Side-chain changes in a minibinder against a lipoyl-binding domain-containing protein

A tryptophan, the only one in the target sequence, lay on a strand within the binding site, among nonpolar side chains bordered by charged ones. The target was a lipoyl-binding domain-containing protein from Actinomycetota, and the binder was a 92-residue minibinder. All structures and effects on binding described here came from computation rather than measurement.

Target sequence: MTEALIDHGEGLVVPERMIVSPSVGTFRPVDLGEGSHVTRGQTVGMLDGPGTSTPVESPFAGRLVGMLAHPGERIREGQPIAWLRV

Starting binder sequence: QGLVELLKEQLELYKEMPPSLRKRFAKVAANILLAIARYMAQGMSFKEAEKQAAEQFRPFVKWLKREIKRLRREKKRWKKKGGKAPADPAAQ

Structure prediction before any mutation:
Amino acid sequence: MTEALIDHGEGLVVPERMIVSPSVGTFRPVDLGEGSHVTRGQTVGMLDGPGTSTPVESPFAGRLVGMLAHPGERIREGQPIAWLRV
Amino acid sequence: QGLVELLKEQLELYKEMPPSLRKRFAKVAANILLAIARYMAQGMSFKEAEKQAAEQFRPFVKWLKREIKRLRREKKRWKKKGGKAPADPAAQ
């Protein structure tokens, strides 16, 4: 959520966004390149566990600046997964 | 305790860590500092901008506090055992 700043006569917001992991698991990225457009709700990777697979969904629409999680990396809840710009 | 101080502490802990880990957190810190700078360019004071960024990245801030504690324990143990760094998560 962003809020416009009135002091400058413009409703400026910052473009930086971070996708974080919702849970623990082994990260399996989807096939997305840097610079790709990501829509809100789009899956950017999976968190694999014993008999489970949880999607990491982007809460934002924006351009993928970079994946921060590595394929096969064990991820903890809240860990940074990807960086976007909106 | 402010977000910039947490980032500095994390980066200090990461100086002796594997390259992929240092590179990742340097990128994260740089992007957060850029967000703070953009808020300041919009007229916020540093304190206001830091607070705004901490709110924007609240889940990350919670994770960062836990990560700092974990890394302090591992670095202390690692230093006492002859300077071995933790395993590189990109290699595992």

The binder met the target mainly through its second and third helices. Its Asn31, Ile32 and Phe57 gathered around the target's tryptophan, Trp83, while its Arg38 formed a salt bridge with target Glu16. Each round mutated the working design, meaning the best design so far, and was judged against it.

Round 1 put leucine in place of Met44, a binder loop residue that had rested against target Leu5. The predicted grip on the target tightened, and this variant became the working design. Leu44 lay against target Leu12 instead, and binder Arg66 gained a hydrogen bond to the backbone of target Glu77. The branched, less flexible leucine may have suited its nonpolar neighbour, although contacts around target Glu16 also rearranged.

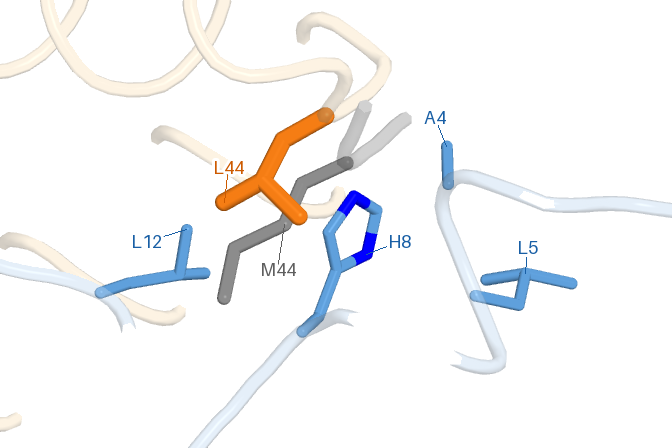
Leucine (orange) in place of Met44 (gray), with target Ala4, Leu5, His8 and Leu12 in blue. Only one of the repeated predictions is pictured each time, with dashes for its possible hydrogen bonds; the text counts only contacts that most of the models share.

Round 2 tried arginine in place of Leu44, the binder's contact with target Leu12. In comparison to the working design, the variant showed a loss of predicted affinity, so leucine stayed. Arg44 only grazed Leu12, suggesting that a charged side chain was a poor substitute in this hydrophobic contact.

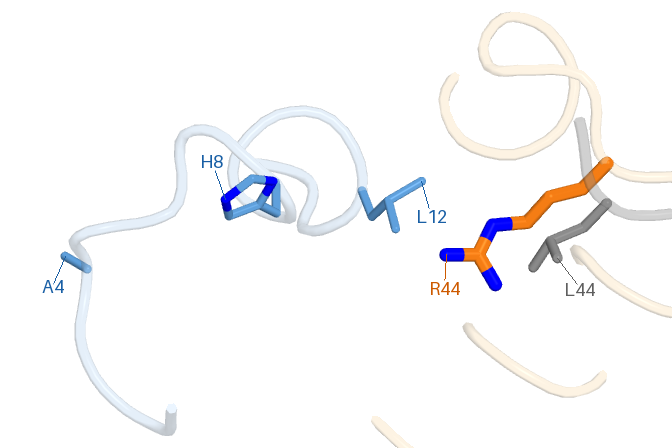
Arginine in place of Leu44, with target Ala4, His8 and Leu12.

Round 3 combined tryptophan in place of Gln42 with leucine in place of Trp63. Gln42, on the second helix, had touched target Leu12 and hydrogen-bonded to the backbone of target Val13; Trp63, on the third, had covered target Gly78, Gln79 and Pro80. The variant was modelled as a far worse binder than the working design and was dropped. It could not be placed reliably on the target, and the effects of the two mutations could not be separated.

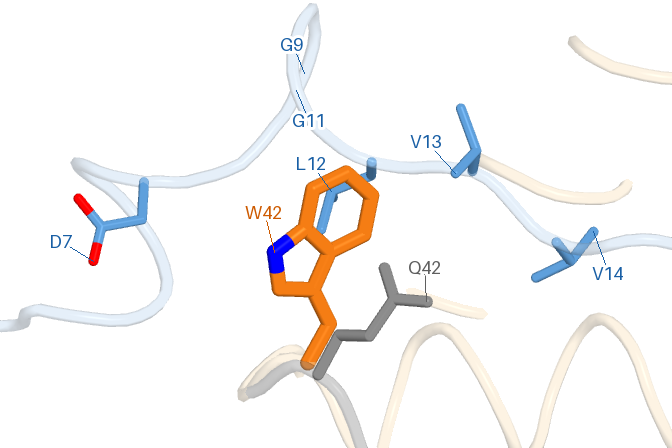
Tryptophan in place of Gln42, overlaid on the earlier pose, with target Leu12, Val13 and Val14.

Round 4 placed methionine in place of Val28, which sat on the second helix against target Leu68 and Pro80. Relative to the working design, it was expected to bind worse, and valine was retained. Met28 reached the same two residues, so the contacts did not explain the loss.

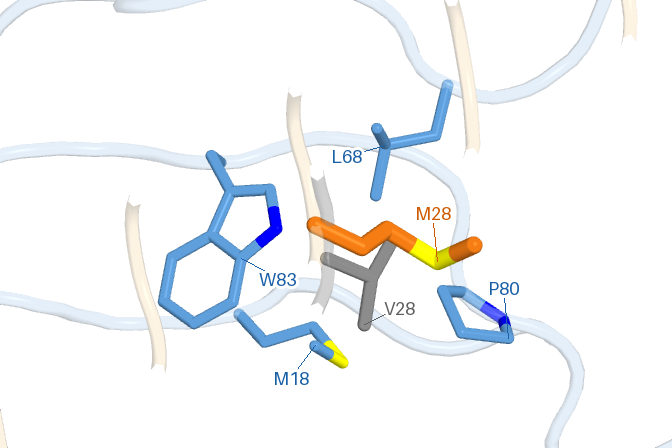
Methionine in place of Val28, with target Met18, Leu68, Pro80 and Trp83.

In round 5 the binder received threonine in place of both Arg24 and Leu44. Arg24, on the second helix, had formed a salt bridge with target Glu73 and had both touched target Leu68 and hydrogen-bonded to its backbone; Leu44 had met target Leu12. The computed grip loosened greatly, and neither mutation was kept. No dependable binding arrangement emerged. Threonine lacks arginine's reach and charge, which may have mattered, but the loop mutation could also have contributed.

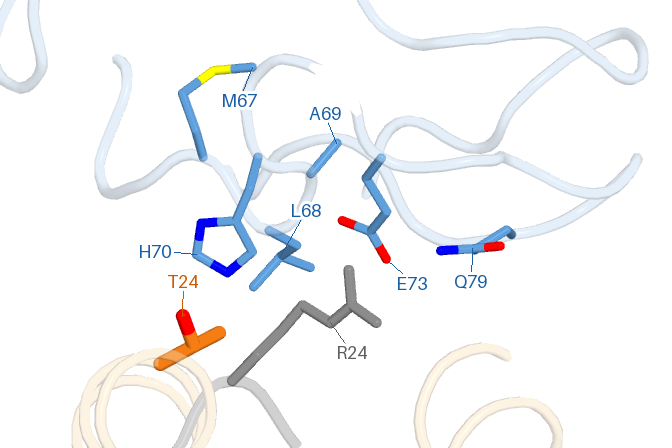
Threonine in place of Arg24, with target Leu68, His70 and Glu73.

Round 6 tested asparagine in place of Trp63, whose ring had lain over the target loop from Gly78 to Pro80. Compared with the working design, this binder showed a large loss of predicted affinity and was set aside. Its position on the target was uncertain. A small polar amide probably could not replace the broad, flat surface that an indole ring offers to proline and backbone atoms.

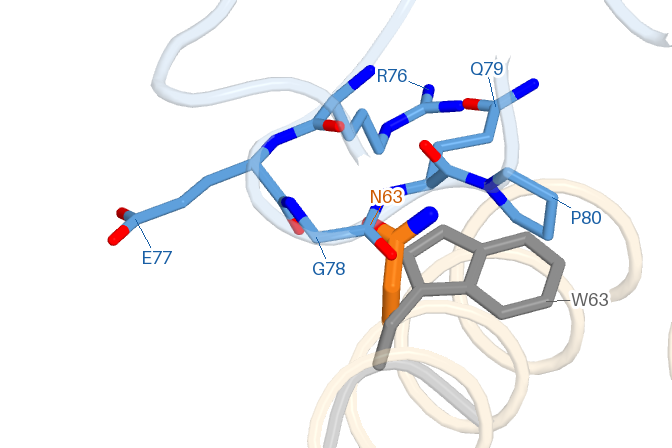
Asparagine in place of Trp63, overlaid on the earlier pose, with target Arg76 through Pro80.

Round 7 introduced tyrosine in place of Asn31 and threonine in place of Ala35, both on the second helix. Asn31 had touched target Trp83, while Ala35 had scarcely reached target Val14 and Glu16. The variant was predicted to be a far better binder than the working design, and both mutations were carried forward. Tyr31 kept the Trp83 contact and extended to target Val65 and Leu68, and Thr35 settled against target Glu16. An aromatic ring spanning this nonpolar patch plausibly buried more surface, although the gain belonged to the pair of mutations.

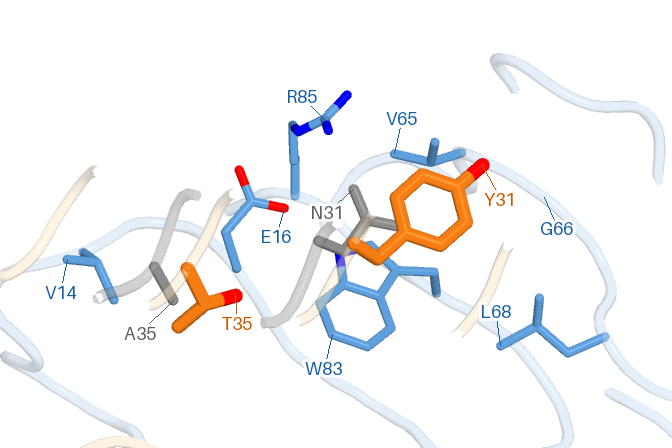
Tyrosine in place of Asn31 and threonine in place of Ala35, with target Val14, Glu16, Val65, Leu68 and Trp83.

Round 8 put threonine in place of Phe60, a third-helix residue seated on target Met18 and Pro80. Relative to the working design, it was predicted to bind far worse and was discarded. Thr60 still touched Pro80 and hydrogen-bonded to the backbone of target Gly78, but it missed Met18, and binder Ile32 lost contact with target Met18 and Trp83. The new hydrogen bond apparently could not repay the lost hydrophobic packing.

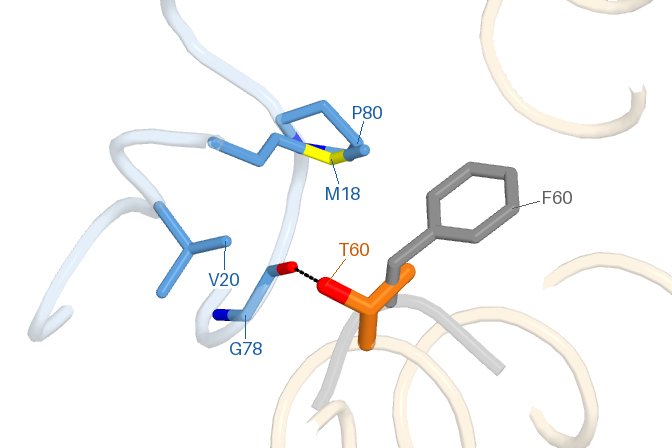
Threonine in place of Phe60, with target Met18, Val20, Gly78 and Pro80.

Round 9 altered the third helix with leucine in place of Phe57 and histidine in place of Trp63. Phe57 had bridged target Met18 and Trp83, and Trp63 had covered target Glu77 through Pro80. The modelled hold weakened sharply, so both original residues stayed. Leu57 kept only Met18, while His63 hydrogen-bonded to the Glu77 backbone but no longer reached Pro80. Each smaller side chain gave up contact with a target ring, and either loss may have been costly.

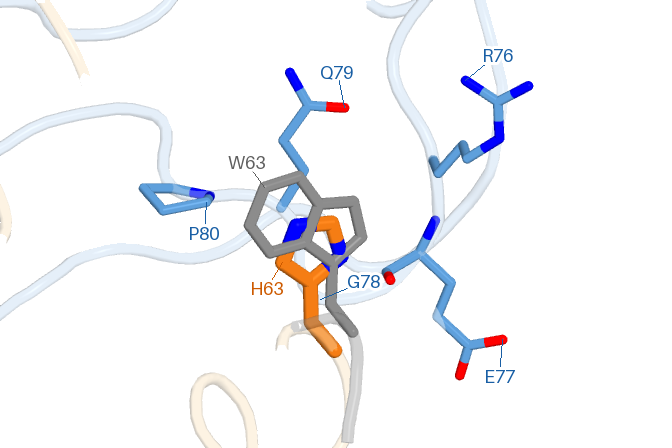
Histidine in place of Trp63, with target Arg76 through Pro80.

Round 10 paired lysine in place of Gln52 with isoleucine in place of Phe60, again on the third helix. Gln52 had brushed target Leu5, and Phe60 had rested on target Met18 and Pro80. In comparison to the working design, computed affinity fell steeply, and the pair was rejected. Lys52 only skimmed target His8. Ile60 kept both partners and added target Val20, but binder Tyr31 lost target Leu68 and binder Ile32 lost target Met18. Isoleucine's shape may have unsettled nearby packing, though its effect was not isolated.

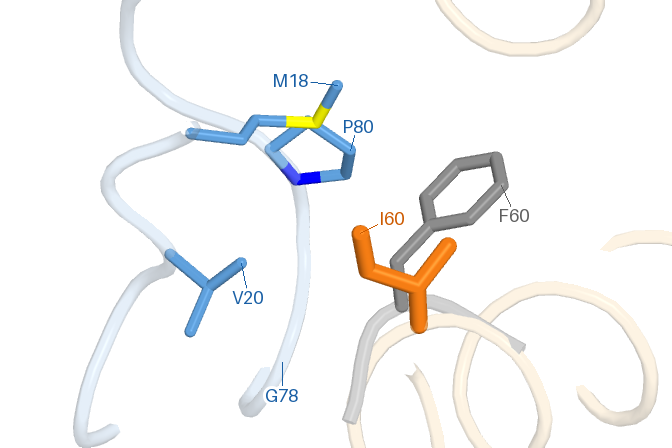
Isoleucine in place of Phe60, with target Met18, Val20, Gly78 and Pro80.

Round 11 used glycine in place of Arg24, which at this stage lay against target His70 and paired with target Glu73. The variant was computed to be a far worse binder than the working design, and arginine remained. The model gave no trustworthy placement on the target. Glycine cannot form the salt bridge and tends to destabilize helices, and both effects could have contributed.

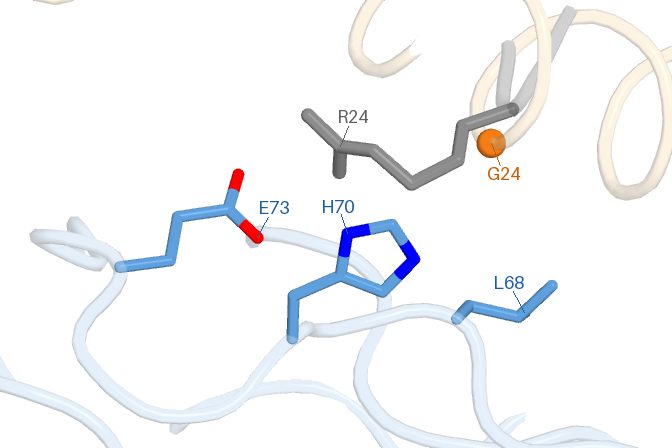
Glycine in place of Arg24, overlaid on the earlier pose, with target Leu68, His70 and Glu73.

Round 12 brought phenylalanine in place of Tyr31 and methionine in place of Gln42. Tyr31 had spanned target Val65, Leu68 and Trp83, and Gln42 had touched target Val13. Relative to the working design, the variant was expected to bind far worse and was not kept. Phe31 retained Val65 and Trp83 but lost Leu68, and Met42 lay against target Val14. Both mutations removed a polar group, so the loss could not be assigned to the tyrosine hydroxyl alone.

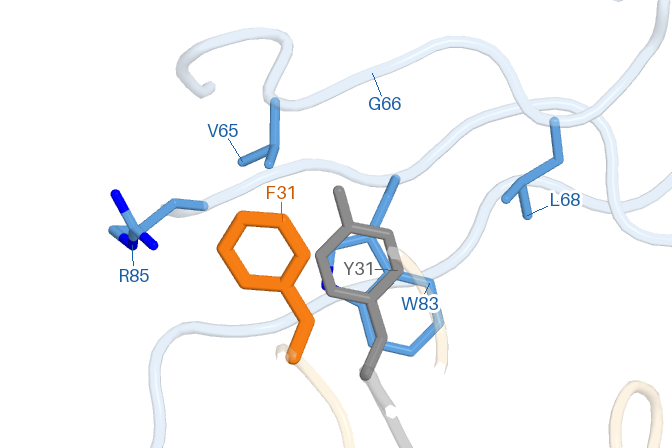
Phenylalanine in place of Tyr31, with target Val65, Gly66, Leu68, Trp83 and Arg85.

Round 13 gave the binder arginine in place of Glu67, a third-helix residue in marginal contact with target Arg76. The predicted grip loosened, and glutamate was kept. Arg67 made no stable contact with the target. Reversing the charge near Arg76 may have turned a weak attraction into repulsion, since charges interact without touching.

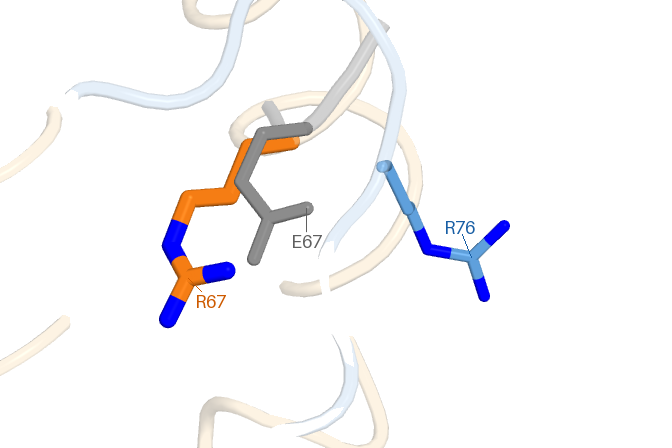
Arginine in place of Glu67, with target Arg76.

Round 14 combined arginine in place of Thr35 with methionine in place of Gln42. The old residues had touched target Glu16 and Val13, respectively. Compared with the working design, the variant showed a large drop in modelled affinity and was abandoned. The binder shifted on the target, with Arg35 close to the similarly charged target Arg17 and Met42 left without a steady partner. Binder Ile32 also came away from target Met18 and Trp83. Bulk and repulsion at position 35 were plausible causes, but Met42 had now appeared in two unfavorable pairs.

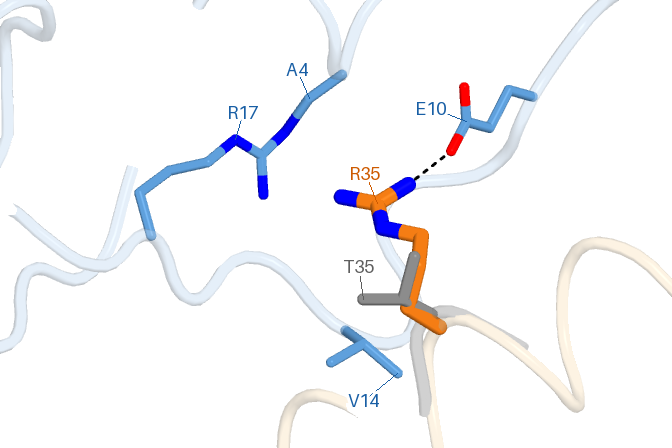
Arginine in place of Thr35, with the old binder overlaid on the new pose beside target Ala4, Glu10, Val14 and Arg17.

Round 15 put arginine in place of Phe25, a second-helix residue with no lasting target contact. The variant was predicted to be a better binder than the working design and replaced it. Arg25 formed a salt bridge with target Glu73, already the partner of binder Arg24, and binder Lys27 gained a hydrogen bond to the backbone of target Met67. Added positive charge probably suited this acidic part of the site.

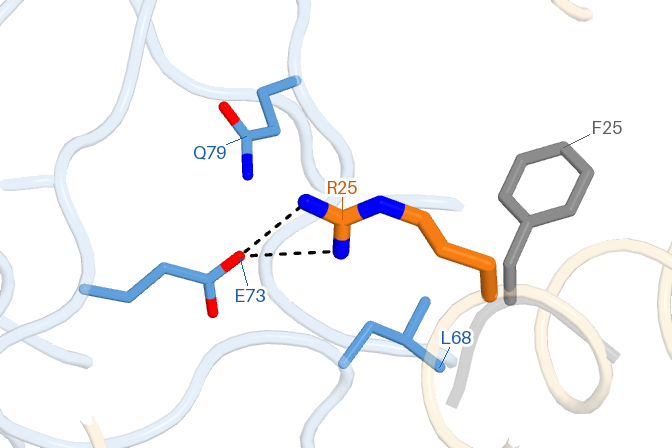
Arginine in place of Phe25, with target Leu68, Glu73 and Gln79.

Round 16 tried glutamine in place of Leu44, which by then no longer touched the target consistently. Relative to the working design, it was expected to bind about the same, and leucine stayed. Gln44 also lacked a steady contact, and binder Gln42 lost its hydrogen bond to the backbone of target Val13 without evident cost. Position 44 seemed to matter less once it had left target Leu12.

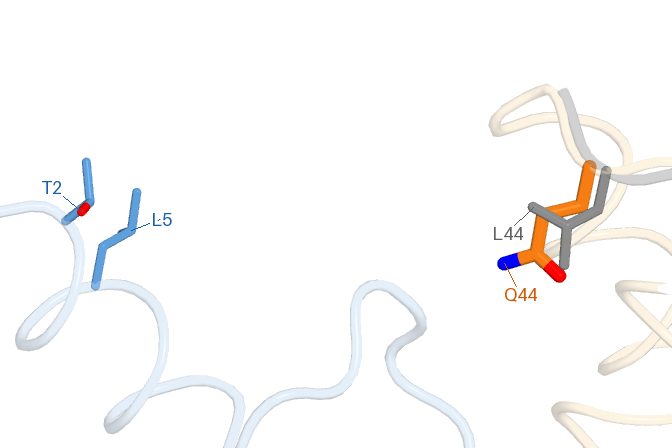
Glutamine in place of Leu44, with target Thr2 and Leu5.

In round 17 the binder carried lysine in place of Phe60, whose ring had covered target Met18 and Pro80. The computed hold was greatly weakened, and phenylalanine was retained. No reliable bound structure was obtained. Burying a charged amine against this nonpolar surface was probably unfavorable, and lysine, like threonine and isoleucine before it, lacked the flat ring.

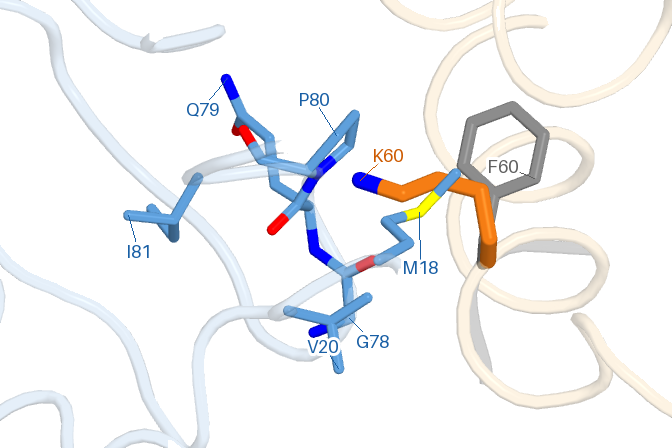
Lysine in place of Phe60, overlaid on the earlier pose, with target Met18, Val20 and Gly78 through Ile81.

Round 18 tested leucine in place of Gln56, which had hydrogen-bonded from the third helix to the backbone of target Glu16. In comparison to the working design, predicted affinity was essentially unchanged, and glutamine stayed. Leu56 made only glancing contact with target Val14, Glu16 and Arg17, suggesting that the hydrogen bond had offered little net benefit.

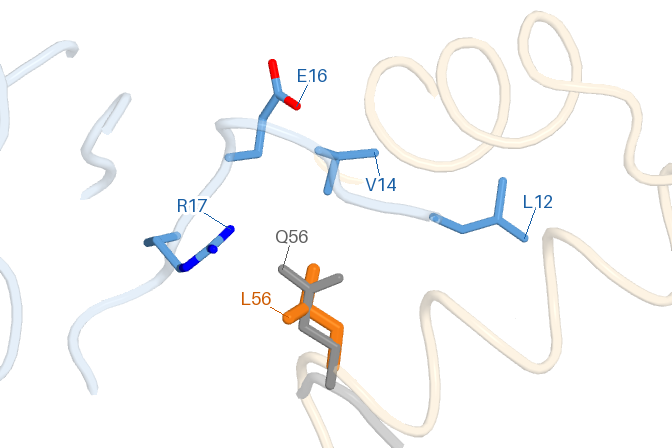
Leucine in place of Gln56, with target Leu12, Val14, Glu16 and Arg17.

The best design of the series was the one from round 15, which was predicted to bind far better than the start and had a confidently modelled interface. It carried arginine in place of Phe25, tyrosine in place of Asn31, threonine in place of Ala35 and leucine in place of Met44.

Final binder sequence: QGLVELLKEQLELYKEMPPSLRKRRAKVAAYILLTIARYMAQGLSFKEAEKQAAEQFRPFVKWLKREIKRLRREKKRWKKKGGKAPADPAAQ

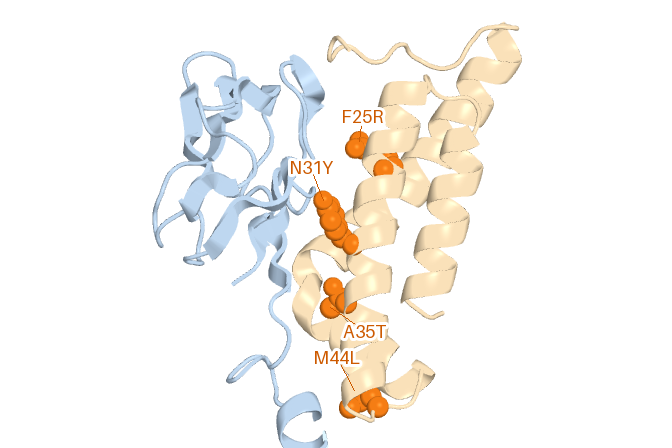
The final complex, with the target pale blue, the binder pale orange and side chains that differ from the start as orange spheres.

Overall, the predictions favored a binder that covered the target's nonpolar surface with aromatic rings: Tyr31 over target Val65, Leu68 and Trp83; Phe57 over target Met18 and Trp83; Phe60 over target Met18 and Pro80; and Trp63 along the target loop leading to Pro80. Single mutations supported the choices at positions 60 and 63, whereas 31 and 57 were changed only in pairs. Binder Val28 and Ile32 completed the packing, with a compact threonine at 35 beside target Glu16. Around this core, the predictions favored complementary charges, namely arginines at 24 and 25 facing target Glu73 and glutamate at 67 near target Arg76. The salt bridge from binder Arg38 to target Glu16 persisted but was never tested. Position 56 tolerated leucine, and position 44 tolerated glutamine once out of contact. The predictions argued against smaller or charged replacements for the core rings, methionine at 28, loss of Arg24, and positive charge near target Arg76 or, less certainly, target Arg17.